# Tuning a nanobody against a Caudoviricetes DNA binding protein

The target is a DNA binding protein from unclassified Caudoviricetes, or possibly one domain of it.

Target sequence: MSEQTPYPQNRRLADARDDILTVHEFLDWCESQDIVLATPDDRDRLVKISEDTVTLVERSFGIDSAAVEAERRAMLESLRRPA

Starting nanobody, numbered sequentially: EVQLLESGGGLVQPGGSLRLSCAASGRTFYNQDLGWFRQAPGKGREFVATISYSRGNPYYGDSVKGRFTISRDNSKNTAYLQMNSLRAEDTAVYYCAAIVFYDDDSDDIEDNAYWGQGTQVTVSS

Modelled complex:
């Protein structure tokens, strides 16, 4: 049986946090070495990715960044009004 | 562990502007939302604004929406709060926060956040 949670994408993000940070450390090292991520265009030439690397890394862990954001807005909604 | 260093507070006349900065350091910044809360004397802490890391999407408290603008520079891991059209009721200590979101049994975001030391903003004639 699985545990249900109101914020599953943030739960997945929290569970993968150390692994995600490690991937980001590697990507930072790549940047320092002038190594970039690229994909082929429609003419098979390599083009630097335009996707934000945070979104890309989250996607590789099965995490939808837009859903993470929507969950966070729901968590913050109760704070919007002054007490 | 996260450390936050705030700056930019001060005294300003009503209708004036100030810009606050919050530089974050430590390991956990690649998906870390940053924001501000404020606390006026004798009052509870009030949410001001947050900005998401990955998309830079801002989210504002009702009392500041339209007057304050939050932004961030991820290369410096720094968030900025531009405060325009300041009013006397904006007088408070402003605290930067690095917000940690969990899906567990805690609803209190403030217990899960990392906090700066605070910077005083005073709006007075």

Every structure and effect on binding here is computed, not measured, and reflects a prediction model's judgment of the interface.

## Mutant 1: Y53V

Binder Y53, in CDR2, rests against target V54. Would Y53V disrupt binding?

Result: No, it enhances predicted binding and becomes the running best. V53 has no stable partner, but binder F29 and Y30 gain contact with target R17. Y30 also trades target H24 and D28 for L13. The smaller side chain may let CDR1 settle differently.

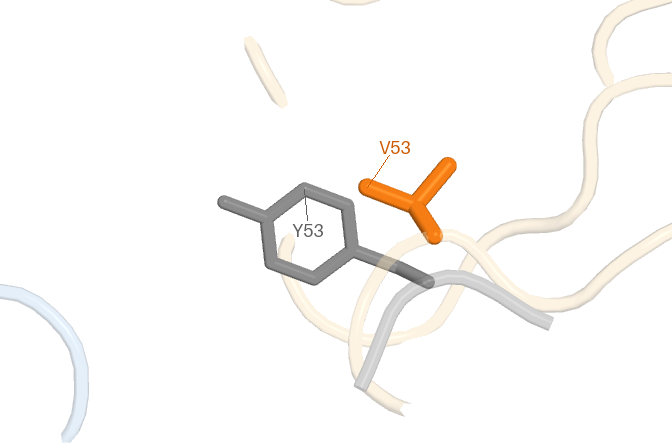
Y53V, with the old binder overlaid on the new pose and no target residue close enough to draw; close-ups show old side chains gray, new ones orange and target residues blue. Each close-up shows one of several predicted models, with close polar atoms joined by dashes; the discussion ignores those that don't recur across predictions.

## Mutant 2: F29D

Binder F29, in CDR1, lies against target R17. Does F29D hurt or help binding?

Result: It hurts, the model predicts. D29 keeps the contact and adds a salt bridge, so an exposed ion pair may be worth less here than a ring against arginine.

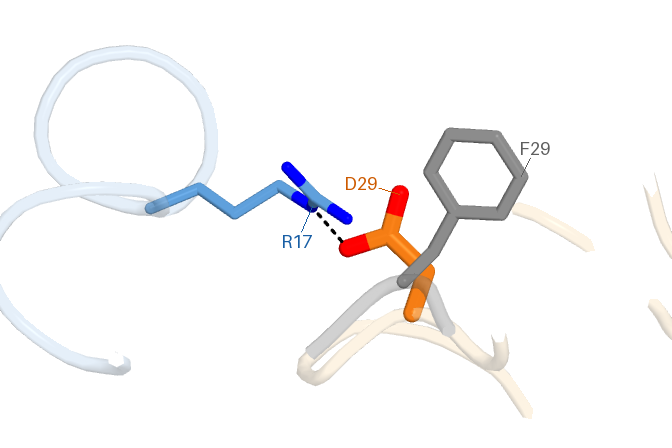
F29D beside target R17.

## Mutant 3: R27Y/F101Y

Binder R27 (CDR1) pairs with target D18 near R17, while binder F101 (CDR3) contacts target R72, M75 and L76. Is R27Y/F101Y a downgrade from the running best?

Result: Yes, a predicted downgrade. Y27 finds no lasting partner, and Y101 loses target L76. Either loss could matter.

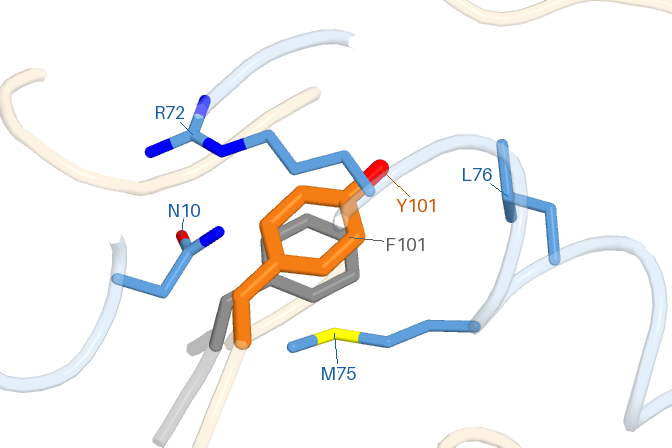
F101Y among target N10, R72, M75 and L76.

## Mutant 4: S52L/P58D

In CDR2, binder S52 sits against target R72, and binder P58 grazes target R72 and R73. Is S52L/P58D expected to increase affinity?

Result: No; a large decrease is expected. The model cannot place the binder reliably, so the new contacts are unknown. Leucine may crowd the site, or losing proline may loosen the loop.

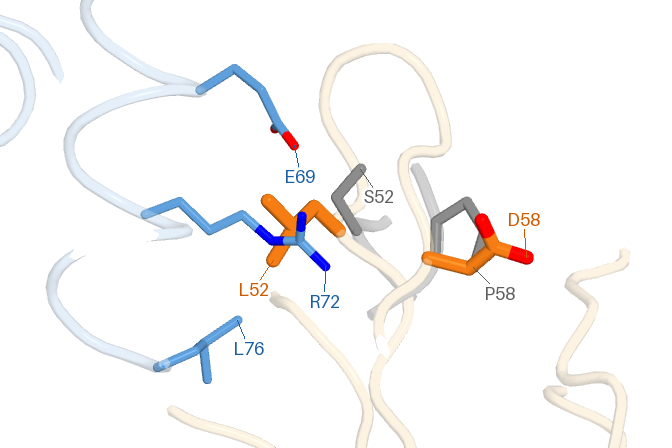
S52L/P58D overlaid on the earlier pose, with target E69, R72 and L76.

## Mutant 5: Y59K/D104Y

Binder Y59 (CDR2) lies along target R73, L76 and R80 and hydrogen-bonds to E77; binder D104 (CDR3) has no consistent contact. Does Y59K/D104Y compromise recognition?

Result: Yes, modelled recognition is compromised. The pose shifts, K59 pairs with target E69 and leaves E77 and R80, and binder Y104 only brushes target T5. Losing the ring at 59 is one plausible cause.

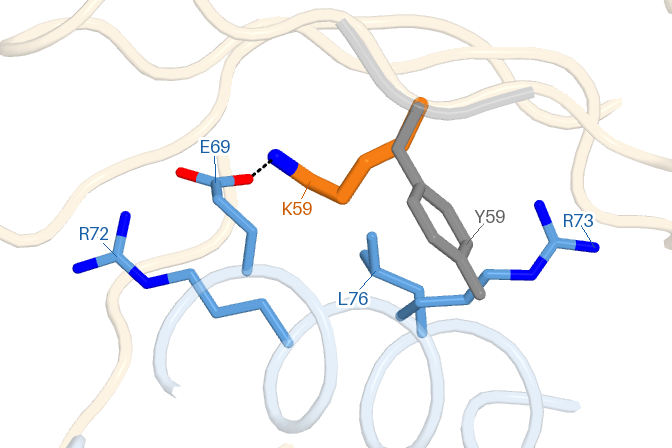
Y59K with target E69, R72, R73 and L76, the old binder overlaid on the new pose.

## Mutant 6: R55G/I109P

Binder R55 (CDR2) forms salt bridges with target D52 and E58, touches V54 and hydrogen-bonds to T55 and S65. Binder I109 (CDR3) meets target M75 and L79. Where does R55G/I109P land relative to the running best?

Result: Far below it in predicted binding. No trustworthy pose emerges, perhaps because a polar network and a hydrophobic contact are disturbed together.

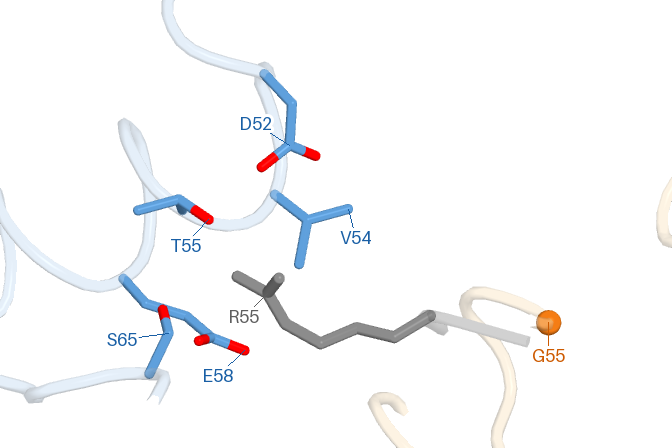
R55G overlaid on the earlier pose, with target D52, V54, T55, E58 and S65.

## Mutant 7: F101Y

Binder F101 nestles among target R72, M75 and L76. Would F101Y alone disrupt binding?

Result: Yes, predicted binding suffers. Y101 reaches target N10 but again loses L76, and binder N57 lets go of target E69. The hydroxyl probably draws the ring away from its hydrophobic seat.

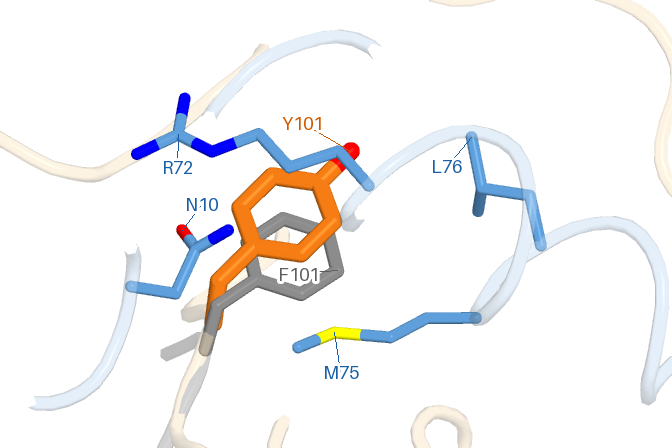
F101Y with target N10, R72, M75 and L76.

## Mutant 8: F29Y/D103F

Binder F29 contacts target R17; binder D103 (CDR3) has a salt bridge with target R11 and a backbone hydrogen bond with T5. Does F29Y/D103F hurt or help?

Result: It hurts computed binding. Y29 only skims R17. F103 contacts target Y7, R11 and M75, which may not repay the lost salt bridge and the looser hold on R17.

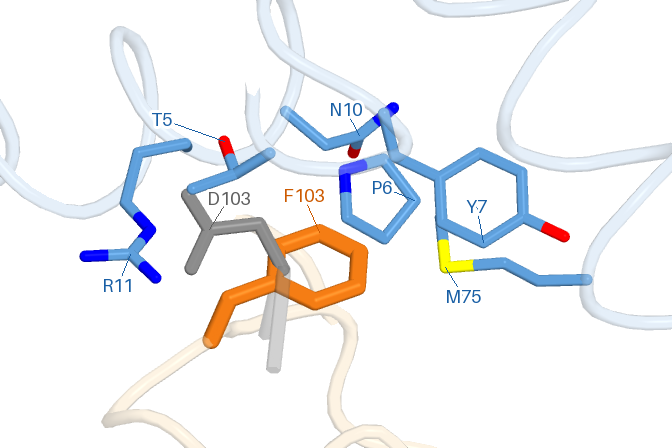
D103F among target T5, P6, Y7, N10, R11 and M75.

## Mutant 9: D103F/I109A

Binder D103 pairs with target R11, and binder I109 touches target M75 and L79. Should D103F/I109A be considered a downgrade?

Result: Yes, a downgrade is predicted. In a shifted pose, F103 has no stable contact, while A109 keeps both neighbours. The missing charge, the smaller hydrophobic surface or both could be responsible.

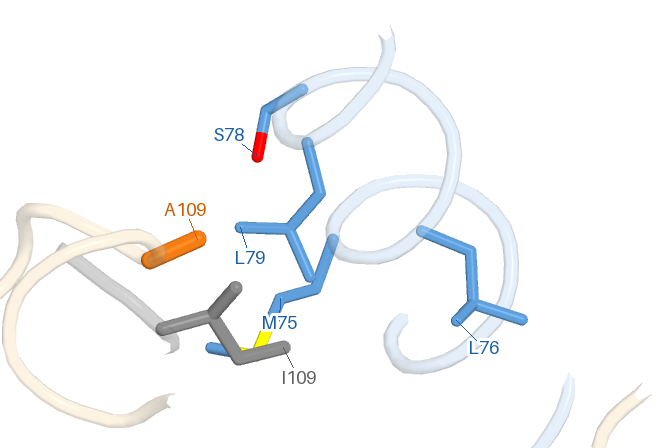
I109A beside target M75, L76, S78 and L79.

## Mutant 10: S54R/Y102D

Binder S54 (CDR2) just reaches target V54, and binder Y102 (CDR3) grazes target R11, A14 and M75. Is S54R/Y102D expected to increase affinity?

Result: Yes, an increase is expected, and both replacements join the running best. R54 brushes target L21 and V54; D102 makes a backbone hydrogen bond with target N10. These contacts explain little, though the new charges may complement the target's acidic E58 and basic R11 regions.

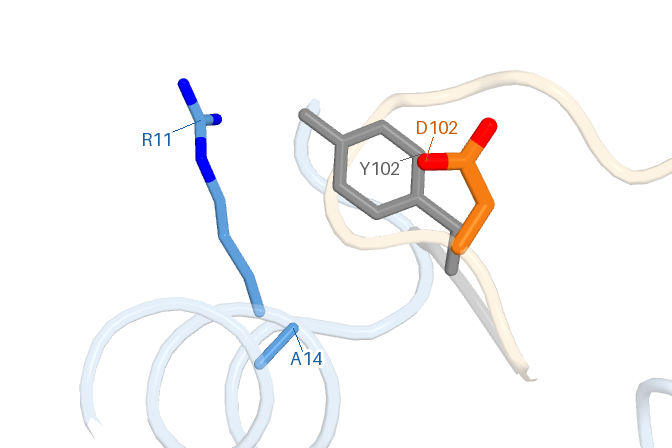
Y102D near target R11 and A14.

## Mutant 11: N31D

Binder N31 (CDR1) touches target L13 and hydrogen-bonds to R17. Does N31D compromise recognition?

Result: Yes, predicted recognition declines. D31 gains salt bridges with target R17 and R72, but binder R55 loses target E58 and V68. Rearrangement in CDR2 may outweigh the new ion pairs.

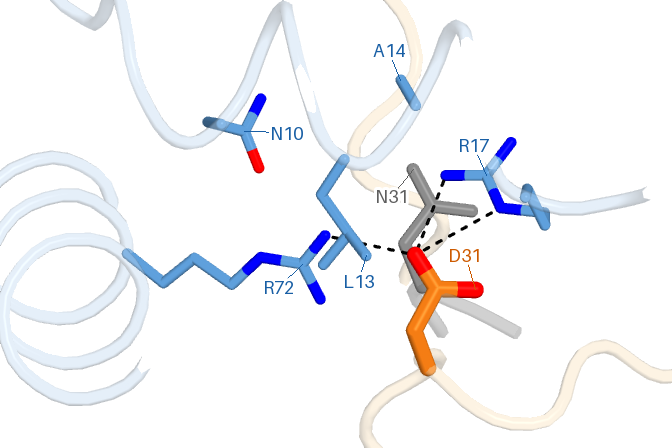
N31D among target N10, L13, A14, R17 and R72.

## Mutant 12: D33Q/S52A

Binder D33 (CDR1) forms a salt bridge with target R72, which binder S52 also touches. Where does D33Q/S52A land relative to the running best?

Result: On par in the prediction, so it is not carried forward. Q33 grazes target R72 and L76, and A52 has no regular partner. New polar contacts from binder R55 to target D52, T55 and S65 may compensate.

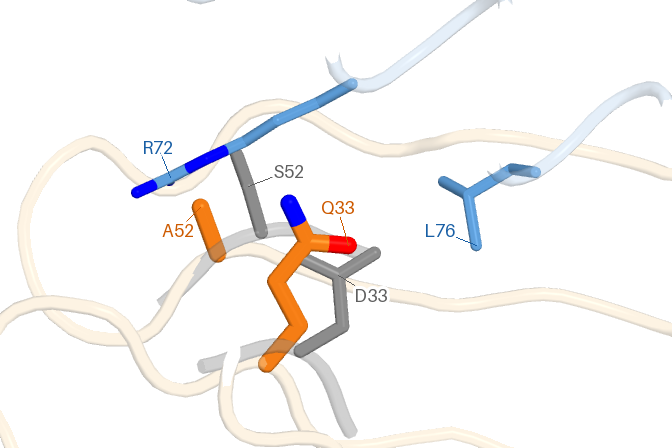
D33Q/S52A near target R72 and L76.

## Mutant 13: Y30E

Binder Y30 (CDR1) sits among target L13, R17, I20, L21 and H24 and hydrogen-bonds to E58. Would Y30E disrupt binding?

Result: Yes, modelled binding is severely disrupted. E30 keeps only a glancing contact with target L13. A carboxylate probably suits neither the hydrophobic walls nor the nearby acid.

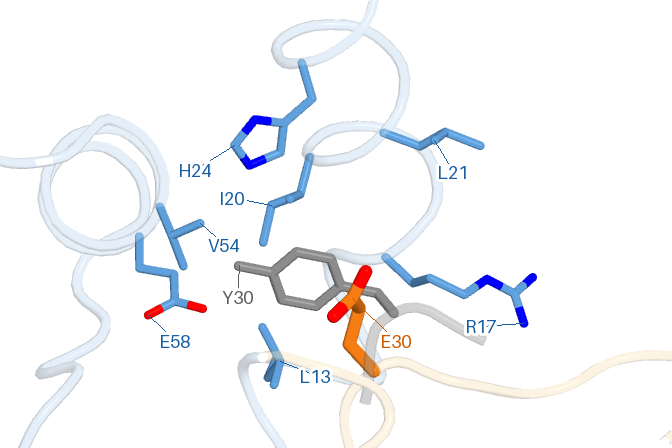
Y30E with target L13, R17, I20, L21, H24, V54 and E58.

## Mutant 14: Y59F/S106P

Binder Y59 lies along target R73, L76 and R80 and hydrogen-bonds to E77; binder S106 (CDR3) has no lasting contact. Does Y59F/S106P hurt or help?

Result: It helps predicted binding, and both replacements enter the running best. F59 keeps those neighbours without the hydrogen bond, and P106 brushes target Y7, M75 and S78. Binder R54 gains salt bridges with target E58 and E69. The hydroxyl seems dispensable and proline may steady CDR3, but their effects cannot be separated.

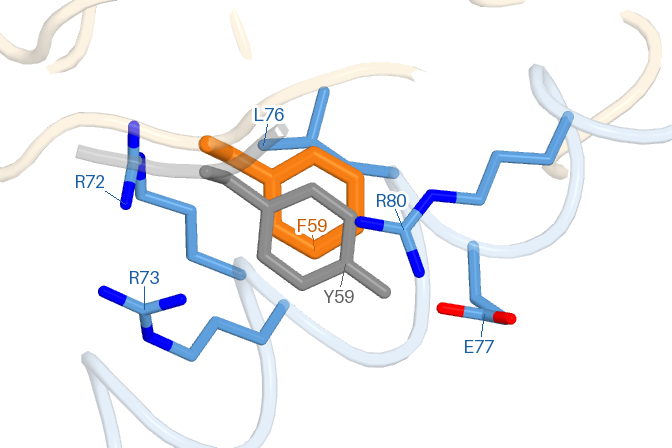
Y59F against target R72, R73, L76, E77 and R80.

## Mutant 15: F29T/I109M

Binder F29 leans on target R17, and binder I109 on target M75 and L79. Is F29T/I109M a downgrade from the running best?

Result: Yes, a large predicted downgrade. M109 keeps both partners, but T29 hardly reaches R17, and binder R27 and N31 lose target D18 and L13, respectively. A loosened CDR1 may contribute, though neither replacement is tested alone.

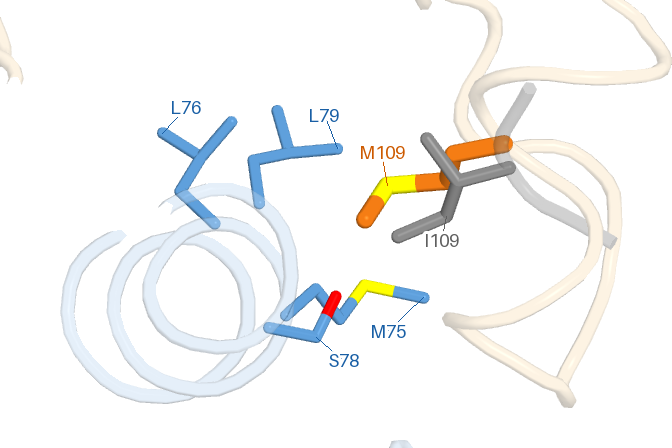
I109M beside target M75, L76, S78 and L79.

## Mutant 16: F29D/R55L

Binder F29 contacts target R17; binder R55 now pairs with target D52, touches V54 and hydrogen-bonds to T55. Is F29D/R55L expected to increase affinity?

Result: No; a large decrease is expected. D29 again pairs with R17, while L55 touches target V54 and E69 without polar bonds. F29D is unfavorable alone in mutant 2, and losing the arginine likely adds to the cost.

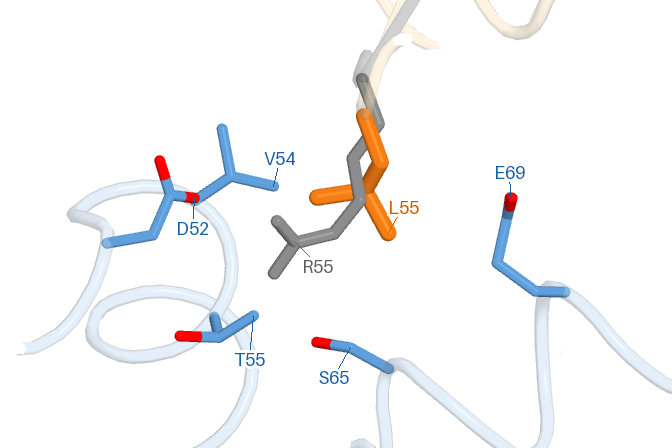
R55L among target D52, V54, T55, S65 and E69.

## Mutant 17: Y30N

Binder Y30 occupies the site lined by target L13, R17, I20, L21, H24 and E58. Does Y30N compromise recognition?

Result: Yes, computed recognition is compromised. N30 keeps target L13 and I20 and hydrogen-bonds to H24, but loses R17, L21 and E58. Asparagine seems too small to span the site.

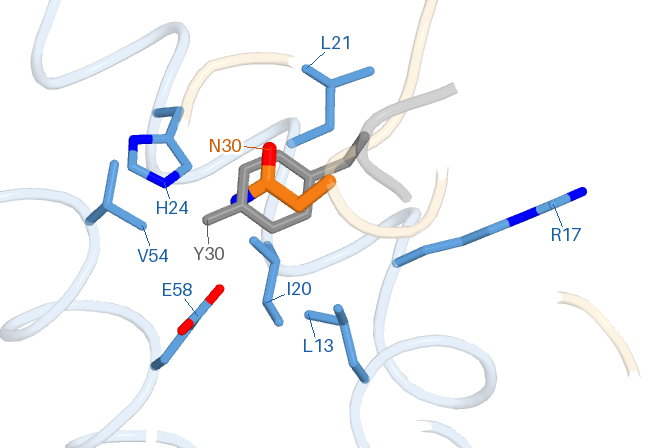
Y30N with target L13, R17, I20, L21, H24, V54 and E58.

## Mutant 18: S52T/P58S

Binder S52 touches target R72, and binder P58 has a backbone hydrogen bond with target R73. Where does S52T/P58S land relative to the running best?

Result: Below it, by prediction. T52 only skims target E69 and R72, S58 makes no stable contact, and binder N57 loses its backbone bond with R72. Added bulk or a more flexible loop may misalign CDR2.

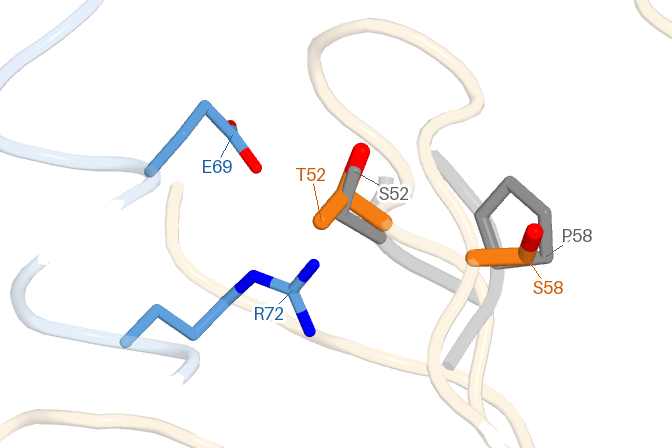
S52T/P58S near target E69 and R72.

## Mutant 19: Y30H/N57D

Binder Y30 fills its site around target I20 and E58; binder N57 (CDR2) hydrogen-bonds with target E69 and, through the backbone, R72. Would Y30H/N57D disrupt binding?

Result: Yes, predicted binding falls sharply. H30 touches target H24 and hydrogen-bonds to D28, leaving the hydrophobic residues, while binder D57 sits near the equally negative target E69. Lost packing and repulsion probably both contribute.

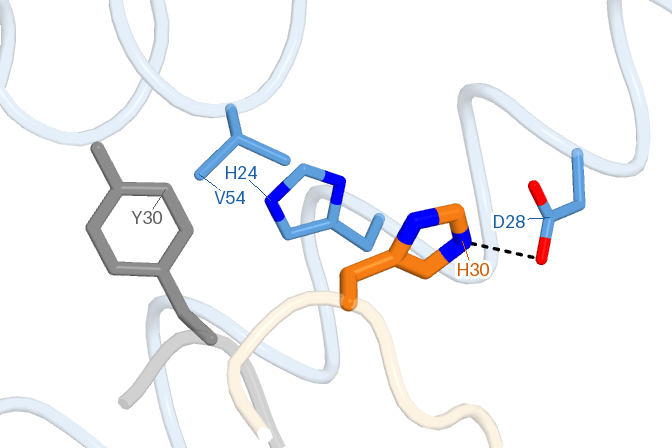
Y30H with target H24, D28 and V54, the old binder overlaid on the new pose.

## The overall best design

Mutant 14, carrying Y53V/S54R/Y59F/Y102D/S106P, is the overall best. Its predicted binding is far better than the starting nanobody's, and its interface is modelled with confidence.

Final sequence: EVQLLESGGGLVQPGGSLRLSCAASGRTFYNQDLGWFRQAPGKGREFVATISVRRGNPFYGDSVKGRFTISRDNSKNTAYLQMNSLRAEDTAVYYCAAIVFDDDDPDDIEDNAYWGQGTQVTVSS

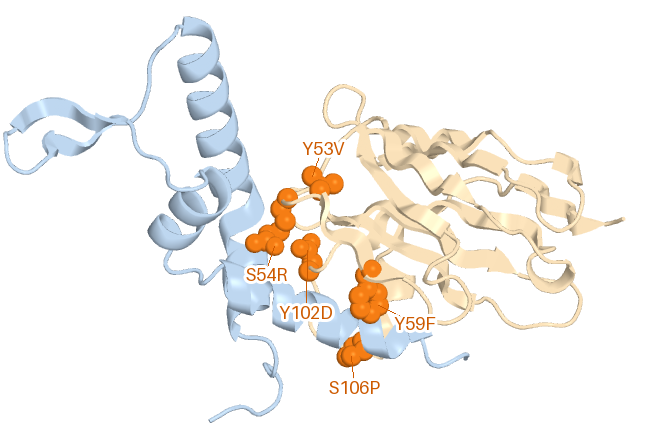
The final complex, with the target pale blue, the binder pale orange and side chains that differ from the start as orange spheres.

## What this target wants from a binder

The predictions favor aromatic anchors: binder Y30 in the site around target L13, I20, L21 and E58, binder F29 against target R17, and binder F101 against target R72, M75 and L76. Single replacements support all three. Paired replacements also point to binder F59 along target R73, L76 and R80, and binder I109 on target M75 and L79.

In CDR2, they favor valine over tyrosine at binder position 53. Less certainly, they favor arginines at 54 and 55 facing target D52, E58 and E69, along with a small residue at binder position 52, a neutral hydrogen-bonder at 57 and proline at 58. In CDR3, they favor the design with P106 and D102, the latter ending up paired with target R17, though neither is tested alone.

They argue against shrinking or charging the anchors, adding a hydroxyl to binder F101, or placing an acid beside target E69. A new salt bridge is not enough by itself: F29D and N31D each pair with target R17, and each lowers predicted binding.